The binder covered a patch on the thiol reductase thioredoxin of Paenibacillus made up of an exposed tryptophan beside the active-site cysteines, a short acidic helix and the neighbouring loops. The binder was a nanobody of 116 residues. All structures and outcomes here were computed rather than measured, with each mutation's effect judged from how a structure prediction model scored the interface.

Target sequence: MKKLSSASEFEREIQGDQTAVVKFYADWCPDCKRLDQHFGQIISEYPTFNFYDVNVEELVDVAEGQDVRGIPSLLVFRNGQKVAHLHSANLKTPQQARDFLNTL

Starting nanobody: QVQLQESGGGLVQAGGSLRLSCVASGRDFASHAKVWFRQAPGKERKFVAAIHGENPYYAESVKGRFTISRDNAKNTVHLQMNSLKPEDTAVYYCHSARSSDFWLYWGKGTQVTVSS

Modelled complex:
């Protein structure tokens, strides 16, 4: 899983044909920390997806531009287009992440 | 609704110090993260420091020079800025964040100008 450190990097990485799954987080976020304990296993279950992180405090304009209102959030891109968005209200458990990814 | 008011900005010579304050009004202040951002003219907003509970977090560029603290009895967060450099010149914004309402609560900003 690769951390995206600039808006240019974010825009480049979402352009591919493969499904890009981007997790938005902040270092202080308790729900984010709990999800991270299980997210390595989740990544291993979807080997055809590319997984990325964005720190919302480092890339404020990216997060705002993608309508990320809560953390953690999972956003899904194909060919530069957002095709799915899992709000933080529905991302409280690892199973909710799996259920969402299974719809892709 | 949370309202935020910053104070303590001003003009200071390089090597000097300033202490910024942000007073929050509203409920549930202790459970929010308090975050300082700064924005230089023509630049994007940049993270400076955050505090959640008693745990501080700092941007690499300010570690060792800036200290964030909070006083829950006064609903106030502080940013002590030491060893100031001209590159610290910016408008400093106070931001109160919850996981579910990350963007909703911003202050108006306070200007910090560091002369050489």
């Amino acid at each position: 899983m690769k951390k995206l450190s600039s808006a240019s990097e974010f825009e480049r990485e979402i352009q591919g044909d493969q499904t890009a799954v981007v997790k938005f987080y902040a270092d202080w976020c308790p729900d984010c920390k709990r999800l991270d304990q299980h997210f390595g296993q989740i990544i291993s279950e979807y080997p055809t997806f590319n997984f990325y992180d964005v720190n919302v405090e480092e890339l404020v304009d990216v997060a705002e531009g993608q309508d990320v209102r809560g953390i953690p959030s999972l956003l899904v891109f194909r060919n530069g287009q957002k095709v799915a968005h899992l709000h933080s209200a529905n991302l409280k458990t690892p199973q909710q992440a799996r259920d969402f990814l299974n719809t892709l | 609704q949370v309202q935020l008011q910053e104070s303590g900005g001003g003009l200071v010579q390089a090597g000097g110090s300033l202490r910024l304050s942000c007073v929050a009004s509203g409920r549930d202040f202790a459970s929010h993260a308090k975050v300082w951002f700064r924005q230089a003219p023509g630049k994007e907003r940049k993270f400076v420091a955050a505090i959640h509970g008693e745990n501080p977090y700092y941007a690499e560029s300010v570690k060792g020079r800036f200290t964030i603290s909070r006083d829950n009895a006064k609903n106030t967060v502080h940013l002590q800025m030491n060893s100031l450099k001209p590159e610290d010149t910016a408008v400093y914004y106070c931001h109160s964040a919850r996981s579910s309402d990350f963007w909703l609560y911003w202050g108006k900003g306070t200007q910090v100008t560091v002369s050489s």

Numbering runs sequentially along each chain and follows no antibody scheme. Mutations always refer to the binder, and target residues are marked as such. At the start, the binder's three variable loops (CDR1, CDR2 and CDR3) gathered around target W28. Framework residues F37 and F47 rested on target E57, while R45 formed salt bridges with target D61 and E64. Each design was made from the running best, initially this starting nanobody, and compared with it.

## Design 1: V35M and F102A

V35 in CDR1 only grazed target E57. F102 in CDR3 packed against target W28, V56, E57 and I71, and shared a backbone hydrogen bond with target R69. The pair was expected to hurt badly, and the model could not place the binder reliably. Trimming the ring to a methyl group probably left a hydrophobic hollow unfilled, though V35M may have contributed.

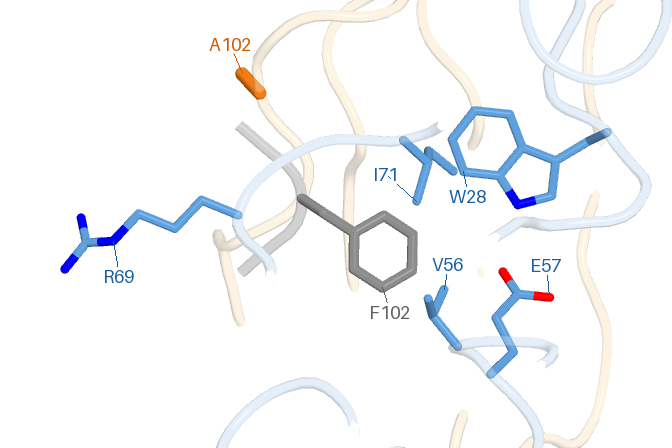
F102A near target W28, V56 and I71, with the variant laid onto the earlier pose; in close-ups, old side chains are gray, new ones orange and target residues blue. Only one of the repeated predictions is pictured each time, with dashes for its possible hydrogen bonds; only those that persist from model to model count as bonds in the text.

## Design 2: A97P and W103R

In CDR3, A97 touched target W28, while W103 lay across target V56, V60, A63 and E64 and hydrogen-bonded to the backbone of target V68. By the score, this design was inferior. P97 still met the tryptophan, but R103 packed only on target E64 and brought its positive charge close to target R69. R45 also lost its salt bridge to target D61, and H52 its packing on target W28. Arginine seemed a poor substitute for a broad ring on this partly nonpolar patch.

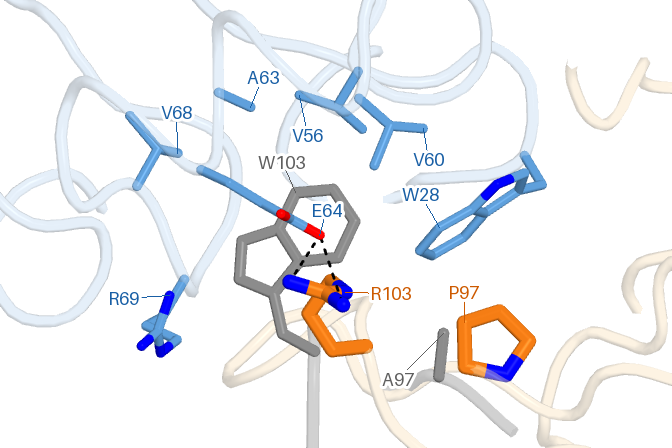
W103R and A97P with target W28, V56, V60, E64 and R69.

## Design 3: A33Q and V35P

Both mutations fell in CDR1, where A33 sat against target W28 and V35 brushed target E57. The result was far inferior, with no dependable pose. Glutamine may have crowded the tryptophan, or proline may have disturbed the binder's backbone.

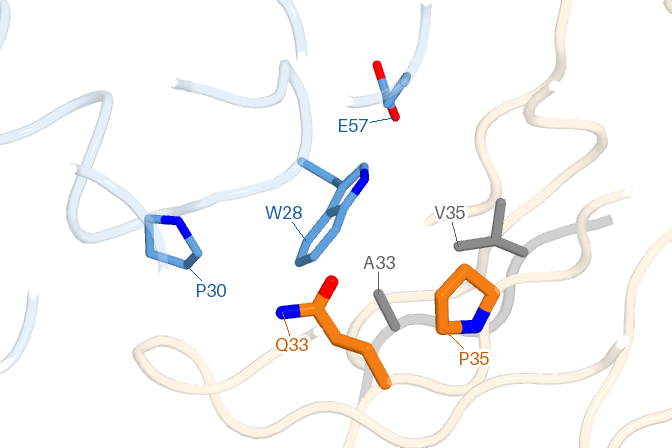
A33Q and V35P beside target W28, P30 and E57.

## Design 4: S99F and D101N

S99 in CDR3 made a backbone-to-backbone hydrogen bond with target I71, and D101 had only marginal contact with target R69. Together the mutations were expected to hurt severely. No trustworthy pose emerged, so contacts could not show whether the added ring or the lost charge mattered.

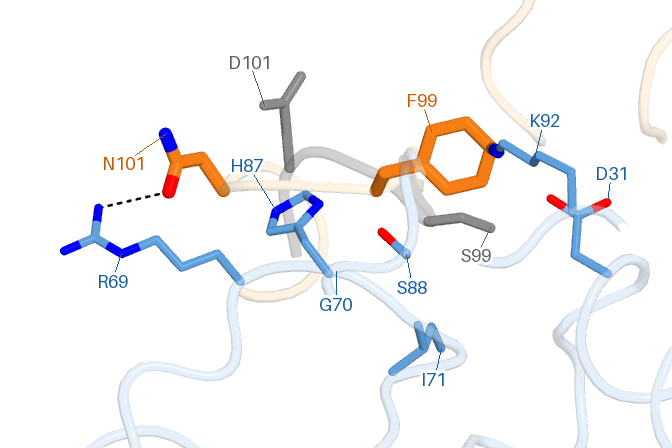
S99F and D101N near target D31, R69, I71 and S88.

## Design 5: A33F and A97I

These two alanines, in CDR1 and CDR3, both packed on target W28. Enlarging them gave a much inferior design whose placement was uncertain. Their small size had probably left room for the target's indole ring.

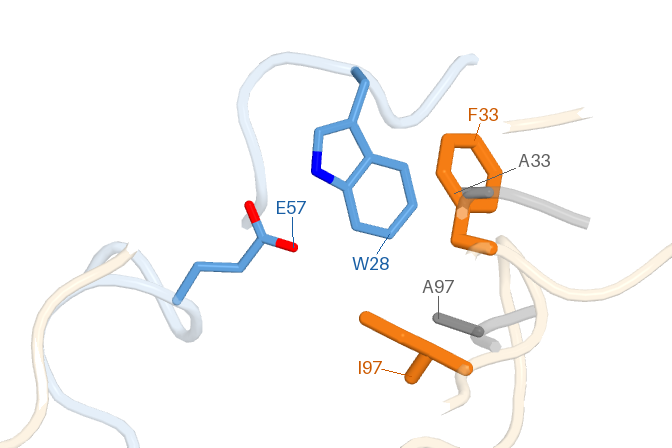
A33F and A97I with target W28 and E57.

## Design 6: A33L and A50E

A33 packed on target W28, which A50 in CDR2 just reached. The score fell far below the running best, and the model settled on no convincing arrangement. Leucine may have been too large, and glutamate would have put a charge near both the ring and acidic target E57.

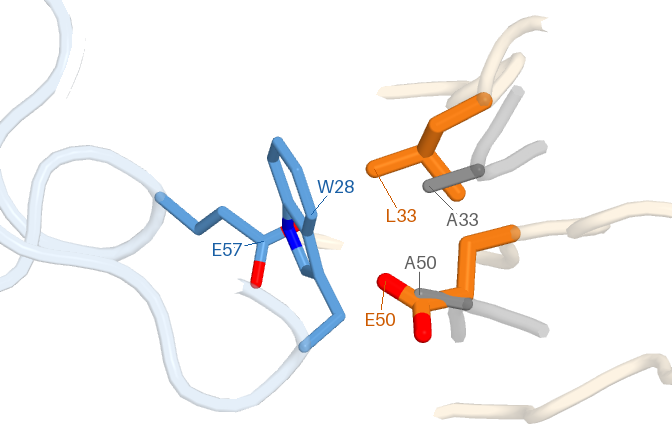
A33L and A50E next to target W28 and E57.

## Design 7: Y57F and D101W

Y57 in CDR2 rested on target D27 and W28 and hydrogen-bonded to target K33, while D101 skimmed target R69. This combination was expected to do substantial harm, and its pose was unreliable. Phenylalanine lacks the hydroxyl that presumably engaged the lysine, but the new tryptophan could equally have been responsible.

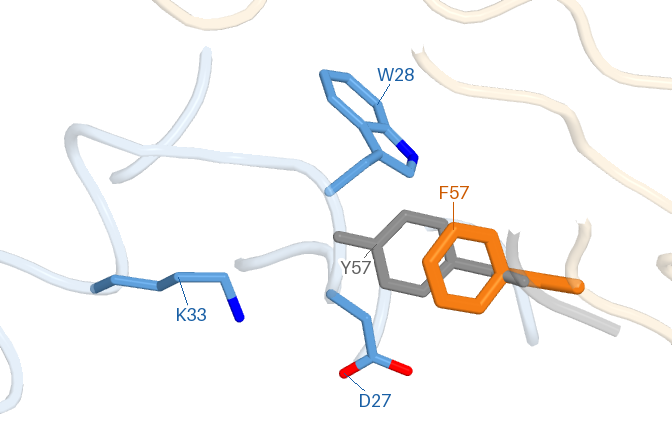
Y57F with target D27, W28 and K33.

## Design 8: A33L and F102W

A33 and F102 both contacted target W28, with F102 also reaching target V56, E57 and I71. The design proved far inferior by the score and lacked a credible pose. Either enlargement could have overfilled the space around the target's tryptophan.

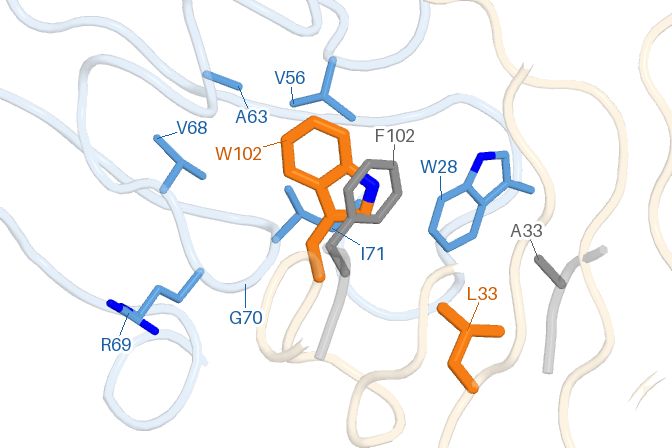
F102W and A33L among target W28, V56, R69 and I71.

## Design 9: S99W and S100D

S99 held the backbone bond to target I71, and its CDR3 neighbour S100 lightly touched target R69, G70 and S88. These mutations were expected to hurt, and the binder's position was left in doubt. Design 4 had also put an aromatic ring at position 99, hinting that rings fitted poorly there, although neither design tested this alone.

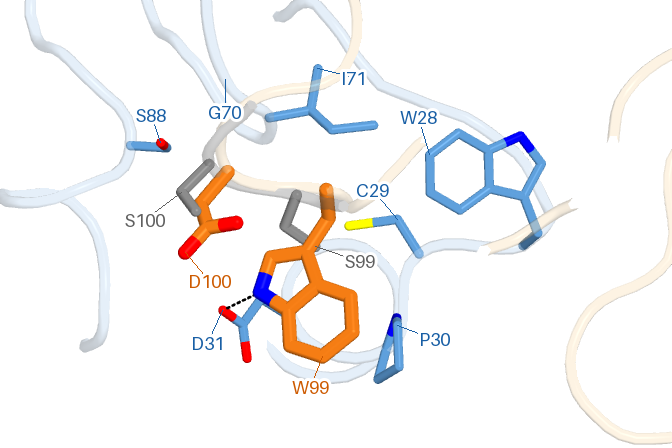
S99W and S100D near target D31, G70, I71 and S88.

## Design 10: Y57E and W103Y

Y57 covered target D27 and W28 and bonded to target K33, while W103 spanned target V56, V60, A63 and E64. Replacing both was far inferior, leaving no well-supported pose. Glutamate might have been repelled by target D27, and tyrosine offered less surface than tryptophan.

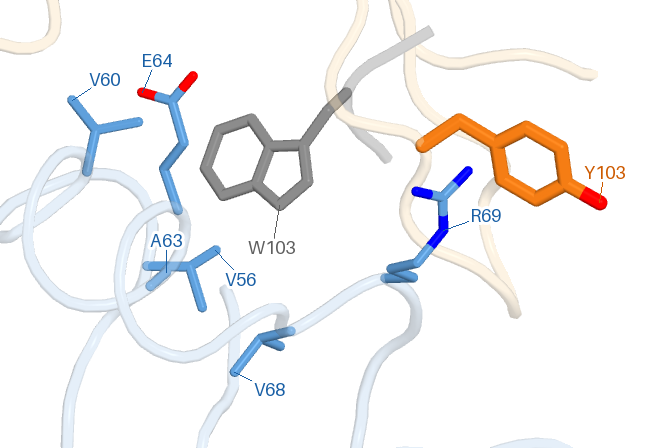
W103Y against target V56, V60, A63, E64 and V68.

## Design 11: Y57S and R98P

Y57 contacted target D27, W28 and K33, whereas R98 in CDR3 scarcely met target W28. A large loss was expected from the pair, and the model could not dock it with confidence. Serine gave up the ring's packing, and proline may have distorted CDR3. The starting nanobody remained the running best.

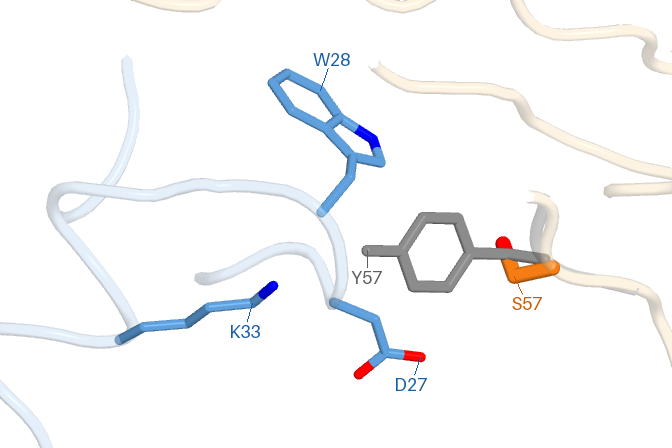
Y57S with target D27, W28 and K33, the variant laid onto the earlier pose.

## Design 12: S100G and F102L

S100 brushed target R69, G70 and S88, and F102 packed on target W28, V56, E57 and I71. This design was superior by the score and became the running best, carrying both mutations forward. L102 gave up target E57 but kept the other contacts and the backbone bond to target R69, and it added packing on target R69 and G70. V35 now packed on target E57, while G100 made little contact. Leucine plausibly fitted the hollow more closely, though glycine's flexibility may also have helped.

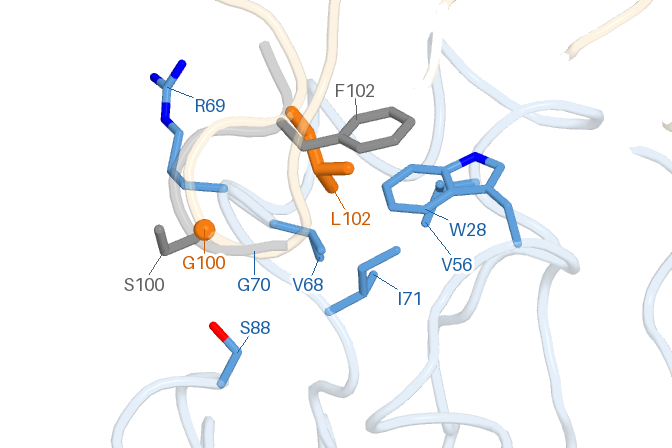
F102L and S100G with target W28, V56, R69, G70 and I71.

## Design 13: S99R and G100D

S99 packed on target I71 and bonded to its backbone, while G100 lay at the edge of target R69 and G70. The mutations were expected to help, and both entered the running best. R99 kept the backbone bond, packed on target D31 and S88, formed a salt bridge with target D31, and hydrogen-bonded to the backbones of target S88 and L91. D100 added a hydrogen bond to target S88. Arginine's long, charged side chain apparently suited polar partners that the rings tried earlier could not satisfy. Aspartate at position 100 had also appeared in the inferior design 9, so its value may have depended on its neighbours.

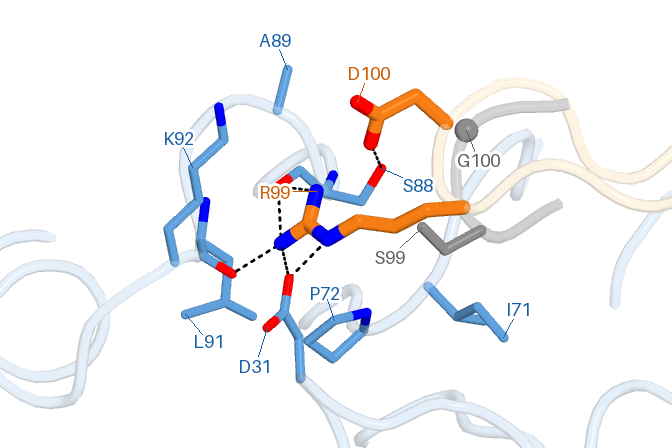
S99R and G100D with target D31, I71, S88 and L91.

## Design 14: H52F and R98N

H52 in CDR2 packed on target W28 and P30 and hydrogen-bonded to that tryptophan's backbone. R98 made only glancing contact with target W28. The score rated this design superior, so it became the running best with both mutations. F52 kept the packing without the hydrogen bond, and N98 remained peripheral. A nonpolar ring may have suited the tryptophan and proline better, but the contacts did not clearly explain the gain.

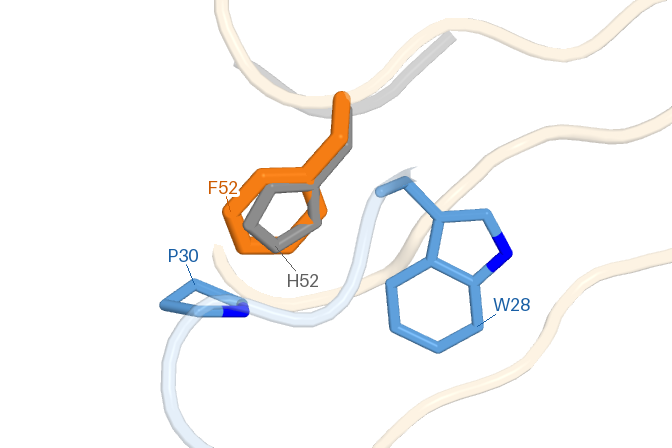
H52F against target W28 and P30.

## Design 15: L102I and W103L

L102 packed on target V56, R69, G70 and I71, and W103 lay on target V56, V60 and E64 while bonding to the backbone of target V68. The pair was expected to hurt greatly. I102 exchanged target G70 for target V68, and L103 touched only target E64 and R69. Elsewhere, Y57 lost its bond to target K33, and R99 loosened from target D31 and S88. A new salt bridge from D101 to target R69 did not compensate. Losing the indole's coverage and hydrogen bond was a plausible cause, alongside the changed shape at position 102.

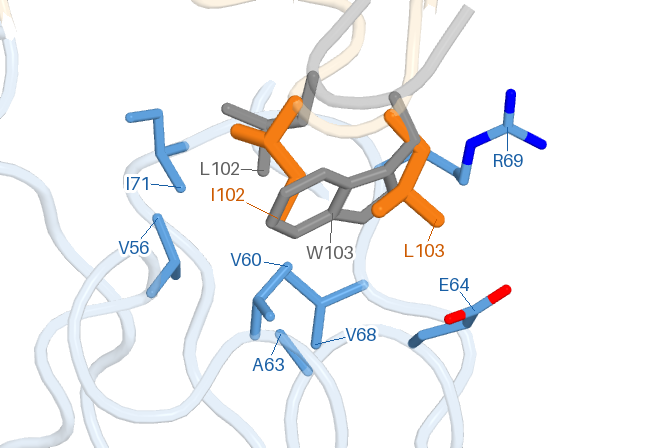
L102I and W103L with target V56, V60, E64, V68 and R69.

## Design 16: N55S and L102I

N55 in CDR2 had no lasting target contact, whereas L102 nestled against target V56, R69, G70 and I71. By the score, the design was far inferior. S55 stayed clear of the target, and I102 lost target G70. D100 lost its bond to target S88, W103 shifted from target V56 to target A63, and D101 paired with target R69. Isoleucine branches closer to the backbone than leucine, which may have nudged CDR3 out of place.

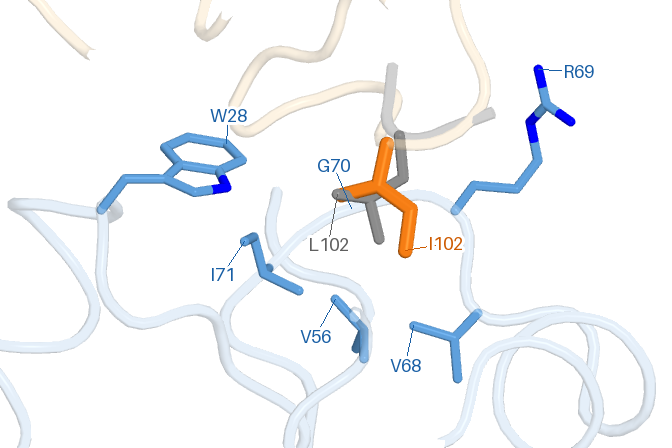
L102I among target V56, R69, G70 and I71.

## Design 17: K34M and L102I

K34 in CDR1 made no consistent contact with the target, while L102 lined target V56, R69, G70 and I71. These mutations were expected to hurt heavily. M34 gained no contact, and I102 kept its backbone bond but packed only on target V56 and I71. D100 again lost target S88 and W103 lost target V56, suggesting a similar disturbance of the loop.

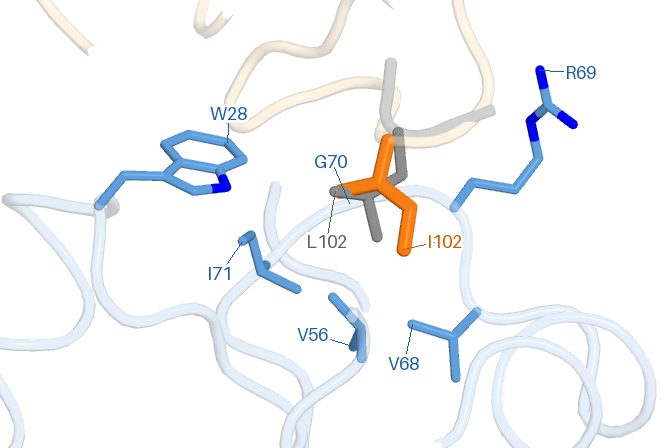
L102I beside target W28, V56, G70 and I71.

## Design 18: A33V and D100P

A33 packed on target W28, and D100 hydrogen-bonded to target S88. The outcome was far inferior to the running best. The binder adopted a different pose, in which V33 touched target W28 and E57 and P100 had no stable contact. Extra bulk beside the tryptophan or a stiffened CDR3 could have forced the move.

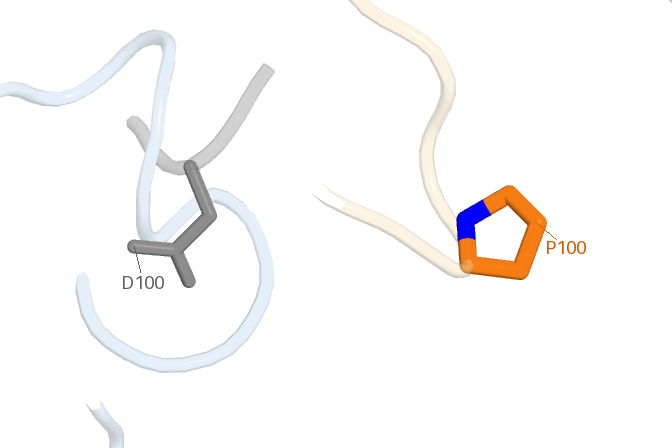
D100P, with the old binder laid onto the new pose and no target residue close enough to draw.

## Design 19: E54S and L102I

E54 in CDR2 had no regular contact with the target, and L102 sat against target V56, R69, G70 and I71. The score placed this design far below the running best. S54 remained uninvolved, I102 lost packing on target R69 and G70, and D100 and W103 lost target S88 and V56, respectively. Similar losses alongside three different non-contacting mutations pointed to L102I as the likely cause, although it was never tested alone.

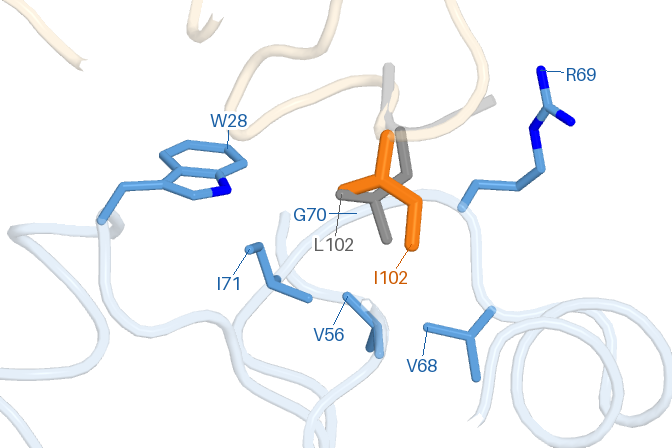
L102I with target V56, V68, R69, G70 and I71.

## What the predictions favored

Design 14 was the overall best, far superior to the start by the score and with a confidently predicted interface. It carried H52F, R98N, S99R, S100D (by way of glycine) and F102L.

Final nanobody: QVQLQESGGGLVQAGGSLRLSCVASGRDFASHAKVWFRQAPGKERKFVAAIFGENPYYAESVKGRFTISRDNAKNTVHLQMNSLKPEDTAVYYCHSANRDDLWLYWGKGTQVTVSS

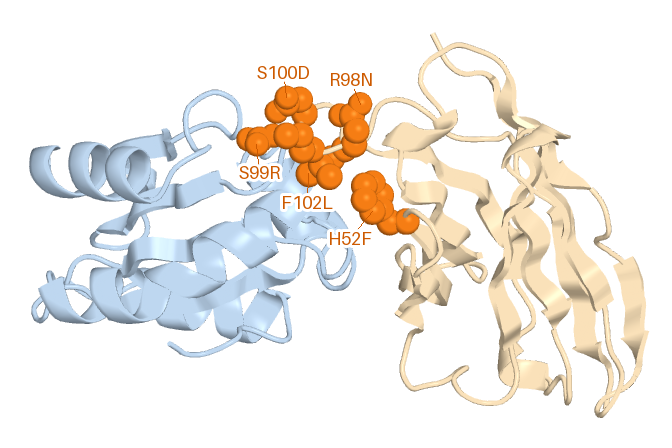
The final complex, with the target pale blue, the binder pale orange and side chains that differ from the start as orange spheres.

Because mutations came in pairs, the preferences at single positions remain inferences. Around target W28, the predictions favored small alanines at binder positions 33 and 97, with aromatic rings at 52 and 57. Tyrosine at 57 also supplied a hydrogen bond to target K33.

In CDR3, they favored arginine at 99 facing target D31, aspartate at 100 bonding to target S88, leucine at 102 against target V56 and the R69–I71 loop, and tryptophan at 103 over target V56, V60 and E64. Positions 99 and 102 also made backbone hydrogen bonds to that loop. Framework F37, F47 and R45 met the region of the acidic helix but were never varied.

The predictions disfavored larger residues at 33, aromatic rings at 99, any tested replacement of Y57 or W103, and every design that introduced a proline. At 102, designs with alanine, tryptophan or isoleucine all fared poorly, suggesting that this target wanted a hydrophobic side chain of the right shape as well as the right size.